# Reading a minibinder interface on ribosomal protein bL21

The surface covered by this binder lay mostly on the target's β-strands, where a nonpolar patch of valine and methionine was bordered by polar and charged side chains. The target was bL21, a large ribosomal subunit protein from Actinomycetota, and the binder was an 83-residue miniprotein.

Target sequence: MYAVITTGGKQYRVEPGQQLTVEKLVGDVGDTVDLRPVMVVDDAGDVTTGGELAGRSVSATITGHERGQHLRVFTYKNKSRQRKRRGHRQHHTIIRIGEI

Starting binder: GIFVEIKLLNFPNDPKRKRRIRREIRREGRKIGREFRKLPGIKKEKIERPYILKDGQRVALEIHLMKDKNGNIRVVILVAPLN

Backbone model:
Amino acid sequence: MYAVITTGGKQYRVEPGQQLTVEKLVGDVGDTVDLRPVMVVDDAGDVTTGGELAGRSVSATITGHERGQHLRVFTYKNKSRQRKRRGHRQHHTIIRIGEI
Amino acid sequence: GIFVEIKLLNFPNDPKRKRRIRREIRREGRKIGREFRKLPGIKKEKIERPYILKDGQRVALEIHLMKDKNGNIRVVILVAPLN
Repeated sequence: MYAVITTGGKQYRVEPGQQLTVEKLVGDVGDTVDLRPVMVVDDAGDVTTGGELAGRSVSATITGHERGQHLRVFTYKNKSRQRKRRGHRQHHTIIRIGEI
Repeated sequence: GIFVEIKLLNFPNDPKRKRRIRREIRREGRKIGREFRKLPGIKKEKIERPYILKDGQRVALEIHLMKDKNGNIRVVILVAPLN
């Protein structure tokens, strides 16, 4: 059984017990969060999407937080022309998927 | 009819590229759906295969094919980048 969840503008294929890094979620390590599934595939291979998922959630536990993008400092001159998006800090949350 | 849904997994948030990829994969999904519709007695199928996008990106496709009670074909394709 697995699901596709959506959070932070991205989609992730997840299974029970899986650990993954997602866009920042509010909460402390140890907190449980509910994630929105957009697709569930059960053990029989049956696919559920759309309105049939209304009210369904995927549980997860926050196991950590980290900065998502590791910036390497570049000192050569051509890098000065690049957009400053590399200077923006991105924060990520590490979660462990519970039950689907 | 043939209805295609596409889930782009772990793709960077680039709306123009995502739209282009969805258009390309939707076209492939319709082709696969037409072939699946021709198979009597088979109500669902799963296909996994590598695929190379037009821009050169290698991806893994997970394709779910389903027939509904009205004979409509539903194709759900998960697309994930490969190295």

However plausible they seem, all structures and binding effects here were computed, not measured.

In the starting model, binder residues K7, L9, H64, M66, V76 and L78 covered the patch formed by target V4, V38, M39, V41 and V47. Around it, the binder made polar contacts with target Y2, Q11, R13, A44, D46 and T49. Each step made one or more replacements in the baseline, meaning the best binder up to that point.

## Step 1: L9W

Binder L9, on the first strand, rested against target V4 and Q11. With L9W, predicted binding came out far weaker than for the baseline, and the starting design was kept. The variant had no reliable placement on the target. Tryptophan may have been too bulky for a site that accommodated leucine.

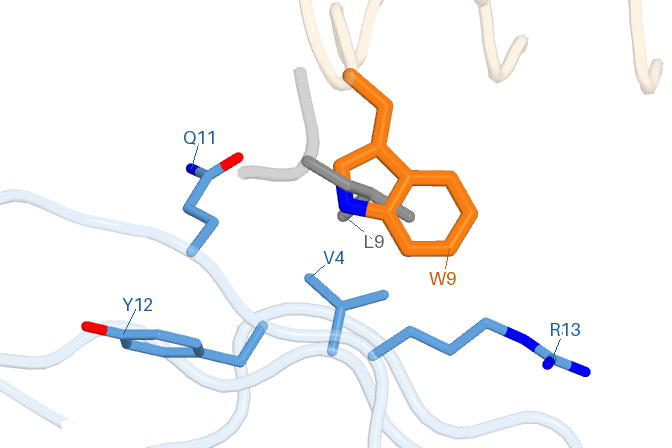
L9W beside target V4, Q11, Y12 and R13, with the old side chain gray, the new one orange and target residues blue. Each close-up shows one of several predicted models, with close polar atoms joined by dashes; the discussion ignores those that don't recur across predictions.

## Step 2: L8F and E62K

Binder L8 only grazed target Q11, whereas E62, on the third strand, hydrogen-bonded to target Y2 and formed a salt bridge with R13. The binder with L8F and E62K was expected to bind far less avidly than the baseline. No dependable complex emerged. Lysine facing arginine could have turned attraction into repulsion, although the two replacements were not separated.

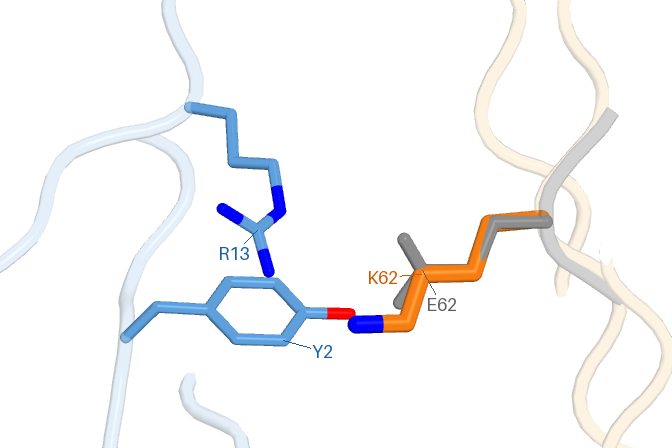
E62K near target Y2 and R13, with the variant laid onto the earlier design's pose.

## Step 3: E62M and M66I

Along the binder's third strand, E62 paired with target Y2 and R13, and M66 leaned on target V47. With E62M and M66I, engagement was predicted to be impaired. Both new side chains touched the same partners, but methionine offered neither the hydrogen bond nor the salt bridge. Binder K7 also lost target V38 and M39, and binder K46 sat near the like-charged target R13. Any of these changes could have contributed.

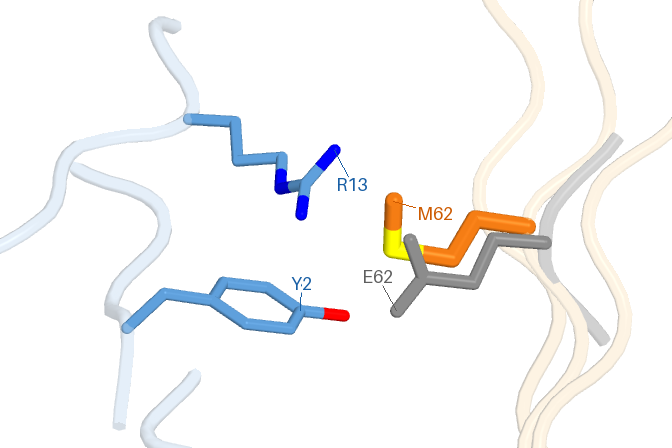
E62M beside target Y2 and R13.

## Step 4: E5N and R26K

Binder E5, on the first strand, hydrogen-bonded to target T49, while R26, in the binder's helix, had no lasting target contact. The variant with E5N and R26K was predicted to associate far less readily than the baseline. Its position remained uncertain. The shorter asparagine might have failed to reach the threonine, though an effect of the helix replacement could not be excluded.

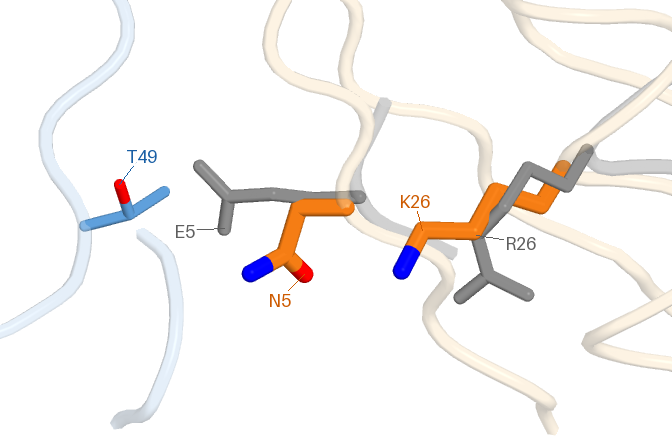
E5N and R26K, shown with target T49.

## Step 5: E5Y and L9Q

Binder E5 bonded to target T49, and binder L9 lay against target V4 and Q11. With E5Y and L9Q, computed binding came out much weaker than for the baseline. There was no trustworthy structure to inspect. A large ring in place of a carboxylate, a polar amide beside valine, or both could have been responsible.

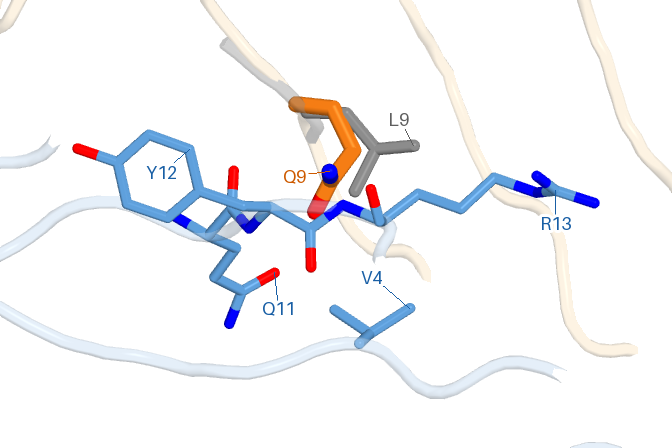
L9Q near target V4, Q11, Y12 and R13, overlaid on the earlier pose.

## Step 6: L78E

Binder L78, on the fourth strand, nestled among target Y2, V4 and M39. The binder with L78E was expected to bind far less avidly than the baseline, and it could not be placed with confidence. Burying a carboxylate means stripping away its water, a cost these largely nonpolar neighbours probably could not repay.

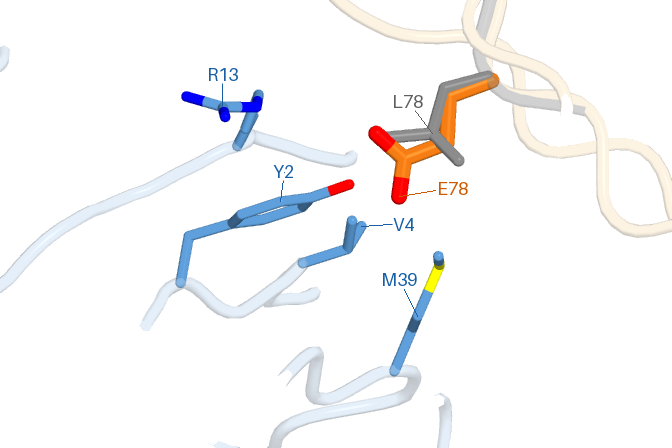
L78E near target Y2, V4, R13 and M39, overlaid on the earlier pose.

## Step 7: L8V and E62P

Binder L8 brushed target Q11, and binder E62 held target Y2 and R13. Once the binder took on L8V and E62P, its predicted engagement was severely impaired. No clear binding arrangement was found. Proline lacks both the negative charge and a backbone NH, so it may have disturbed the strand as well as the contacts. Valine's share was unknown.

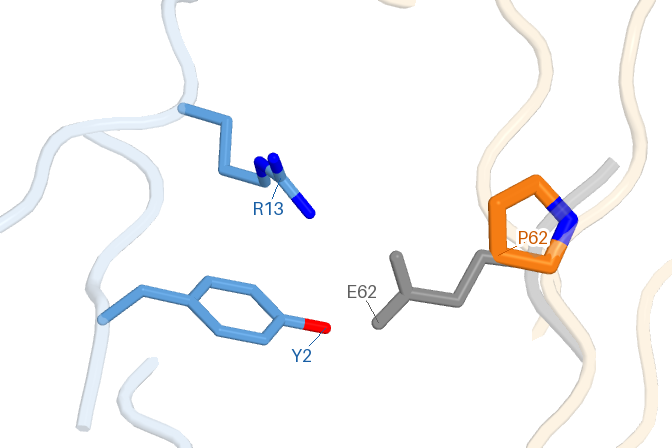
E62P beside target Y2 and R13.

## Step 8: K44N and E62W

Binder K44, on the second strand, hydrogen-bonded to the backbone of target A44 and formed a salt bridge with D46; binder E62 engaged target Y2 and R13. The variant with K44N and E62W was predicted to associate less readily than the baseline. The asparagine hydrogen-bonded to target D46 and the G45 backbone, and the tryptophan lay against target R13. These contacts apparently did not make up for the lost salt bridges.

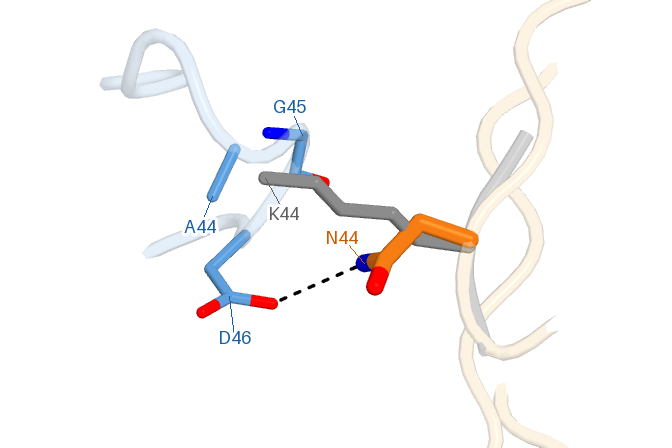
K44N near target A44, G45 and D46, with the old binder laid onto the new pose.

## Step 9: K7D

Binder K7, on the first strand, stretched across target V38 and M39. With K7D, modelled binding came out far weaker than for the baseline. The new contacts could not be established. Lysine's long hydrocarbon stem can cover nonpolar surface, whereas aspartate probably brought a charge close to that surface with little to pack against it.

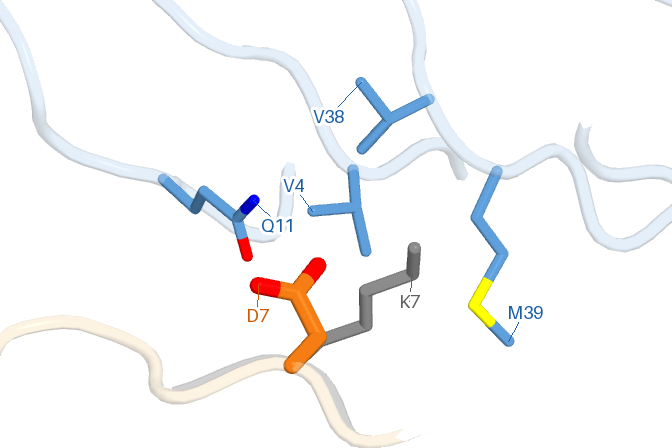
K7D near target V4, Q11, V38 and M39, overlaid on the earlier pose.

## Step 10: N10M and L78F

N10, in a binder loop, shared a backbone-to-backbone hydrogen bond with target Q11, and binder L78 contacted target Y2, V4 and M39. The binder with N10M and L78F was expected to bind much less avidly than the baseline. Its placement was unresolved. The rigid ring may have fitted poorly despite being nonpolar, or methionine may have altered the loop's shape.

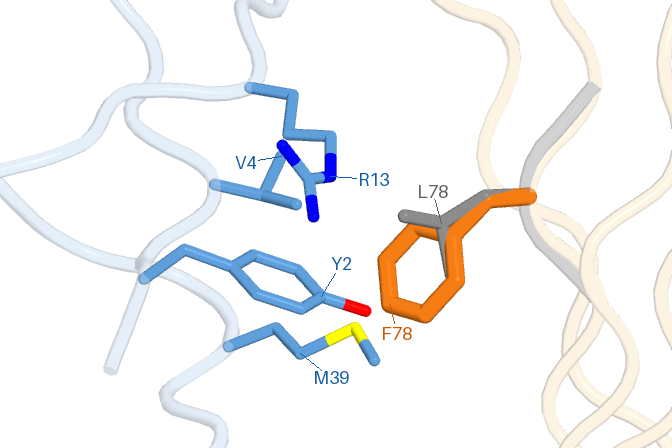
L78F near target Y2, V4, R13 and M39, overlaid on the earlier pose.

## Step 11: M66K

Binder M66 covered target V47. When the binder took on M66K, engagement was predicted to be greatly impaired, with no convincing bound structure. Methionine and lysine are both long and flexible, so the likelier problem was the charge placed against valine.

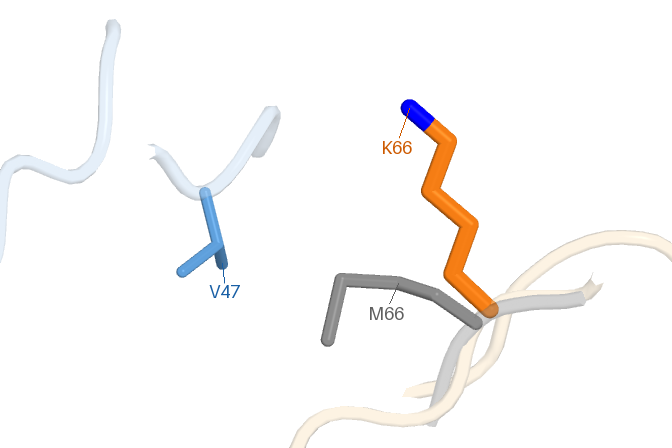
M66K beside target V47.

## Step 12: K44M

The amino group of binder K44 linked to target D46 and the A44 backbone. The K44M variant was predicted to associate far less readily than the baseline, and it found no well-defined position. This reversed the exchange of step 11, but at a polar site, where the lysine's charge and hydrogen bonding seemed to matter more than its length.

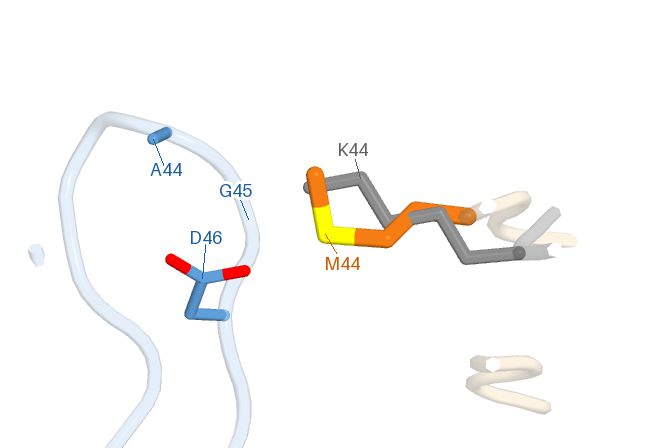
K44M beside target A44, G45 and D46.

## Step 13: L8F and F11V

Binder L8 and the loop residue F11 made only glancing contact with target Q11 and K10, respectively. With L8F and F11V, predicted binding came out about equal to the baseline, which remained the starting design. Both new side chains stayed marginal. Elsewhere, gains and losses may have balanced, as when binder L9 traded target V4 for Y12 and R13. Tolerance of L8F here suggested, without proof, that E62K had been the trouble in step 2.

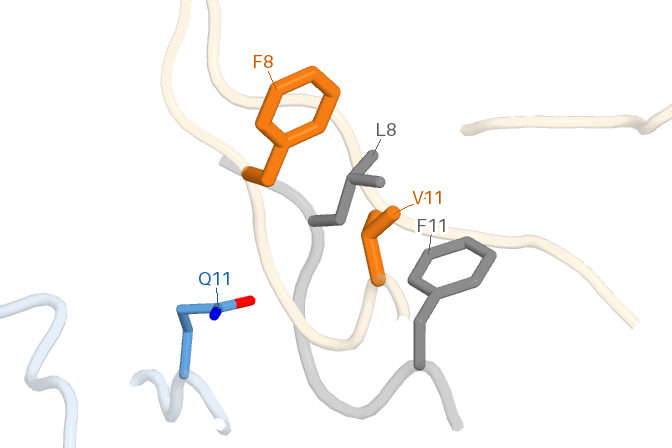
L8F and F11V, shown with target Q11.

## Step 14: F11Y and E62Q

Binder F11 skimmed target K10, while binder E62 bonded to target Y2 and R13. The binder with F11Y and E62Q was expected to bind far less avidly than the baseline. The complex was too uncertain to interpret. Glutamine keeps glutamate's shape without its charge, making loss of the salt bridge a plausible cause, although tyrosine could also have contributed.

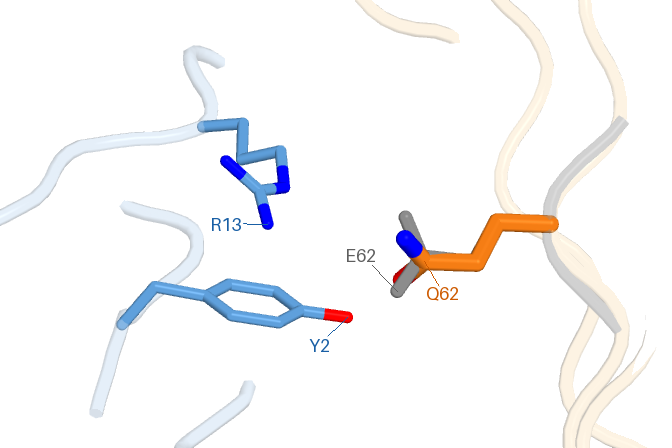
E62Q near target Y2 and R13, overlaid on the earlier pose.

## Step 15: F11M and D55S

Both positions lay in binder loops: F11 scarcely reached target K10, and D55 had no consistent target partner. With F11M and D55S, engagement was predicted to be enhanced, and this variant became the baseline. Methionine still only grazed target K10, and serine made no steady contact, so the contacts did not explain the gain.

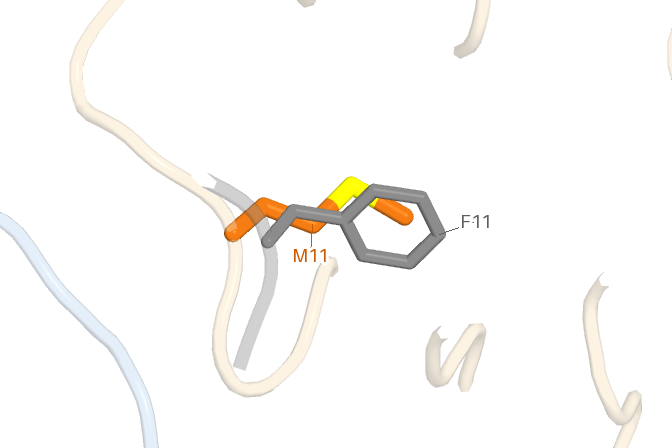
F11M, with no target residue close enough to be drawn.

## Step 16: K7E

In the new baseline, binder K7 still lay over target V38 and M39. The K7E variant was predicted to associate far less readily and was set aside. Glutamate kept the contact with target V38 but lost M39. Together with K7D, this suggested that an acid suited the nonpolar patch poorly at either length.

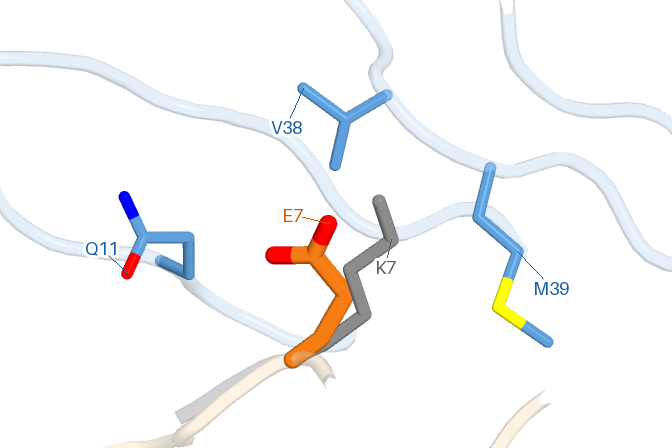
K7E beside target Q11, V38 and M39.

## Step 17: P40K and K67R

Neither binder P40, in a loop, nor K67, on the third strand, had a persistent target contact. With P40K and K67R, computed binding came out stronger than for the baseline, and both replacements were carried forward. The new residues made no lasting target contact either, leaving the improvement unexplained and attributable only to the pair.

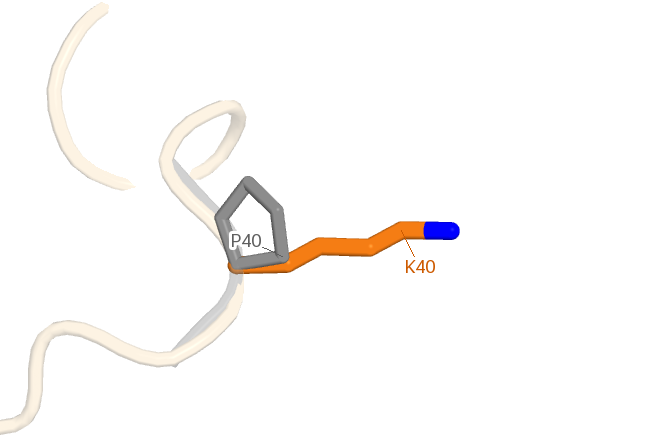
P40K, with no target residue near enough to be drawn.

## Step 18: K44F and L78K

Binder K44 bonded to target A44 and D46, while binder L78 now rested on target V4 and M39. The binder with K44F and L78K was expected to bind far less avidly than the baseline and was dropped. No reliable arrangement emerged. A nonpolar ring at a charged site and a charge at a nonpolar site were both likely mismatches.

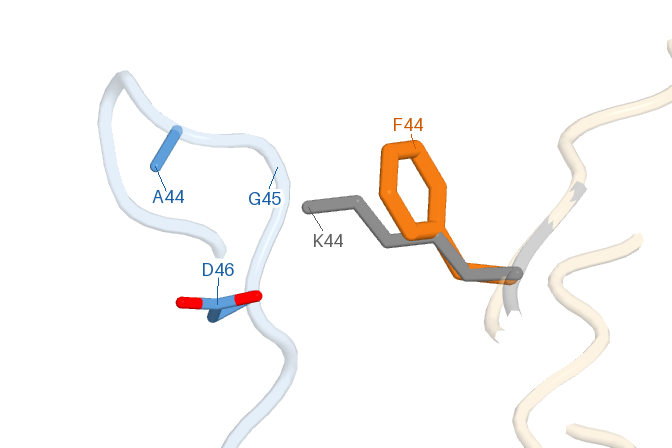
K44F near target A44, G45 and D46, overlaid on the earlier pose.

## Step 19: K7F

Binder K7 lay along target V38 and M39. When the binder took on K7F, its predicted engagement was enhanced, and the replacement was kept. Phenylalanine retained both partners and also reached target T49. Binder E5 gained packing against that threonine, and the backbone of binder L8 hydrogen-bonded to target Q11. The ring probably covered the nonpolar surface better than lysine's stem, without bringing a charge.

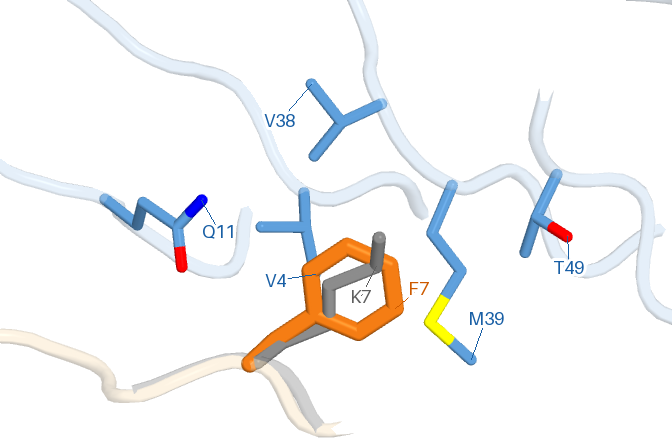
K7F beside target V4, Q11, V38, M39 and T49.

## The design with K7F, F11M, P40K, D55S and K67R

The best design overall carried these five replacements. It was predicted to bind far better than the start, with a confidently modelled interface.

Final binder: GIFVEIFLLNMPNDPKRKRRIRREIRREGRKIGREFRKLKGIKKEKIERPYILKSGQRVALEIHLMRDKNGNIRVVILVAPLN

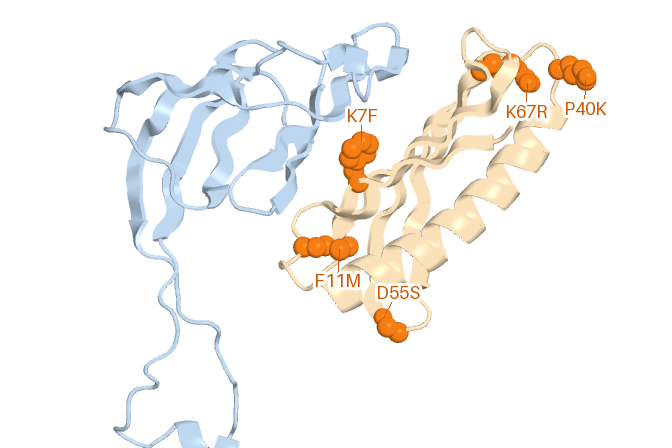
The whole final complex, with the target pale blue, the binder pale orange and side chains that differ from the start as orange spheres.

## What this target wanted from a binder

The predictions favored nonpolar side chains over the target's nonpolar patch: phenylalanine at binder position 7 against V38 and M39, leucine at 9 against V4, leucine at 78 against V4 and M39, and methionine at 66 against V47. Binder H64 and V76 completed this cover but were never varied.

At the rim, they favored complementary charges, with binder E62 facing target R13 and Y2, and binder K44 facing target D46 and the A44 backbone. The evidence for E62 came entirely from paired replacements, though every such pair fared worse. Hydrogen bonds also joined binder E5 and R74 to target T49, and the backbones of binder L8 and N10 to target Q11.

On the binder, the predictions disfavored acids at 7 or 78, lysine at 66, tryptophan at 9 and methionine in place of K44. They also favored two pairs of replacements outside the main interface, for reasons the contacts did not reveal.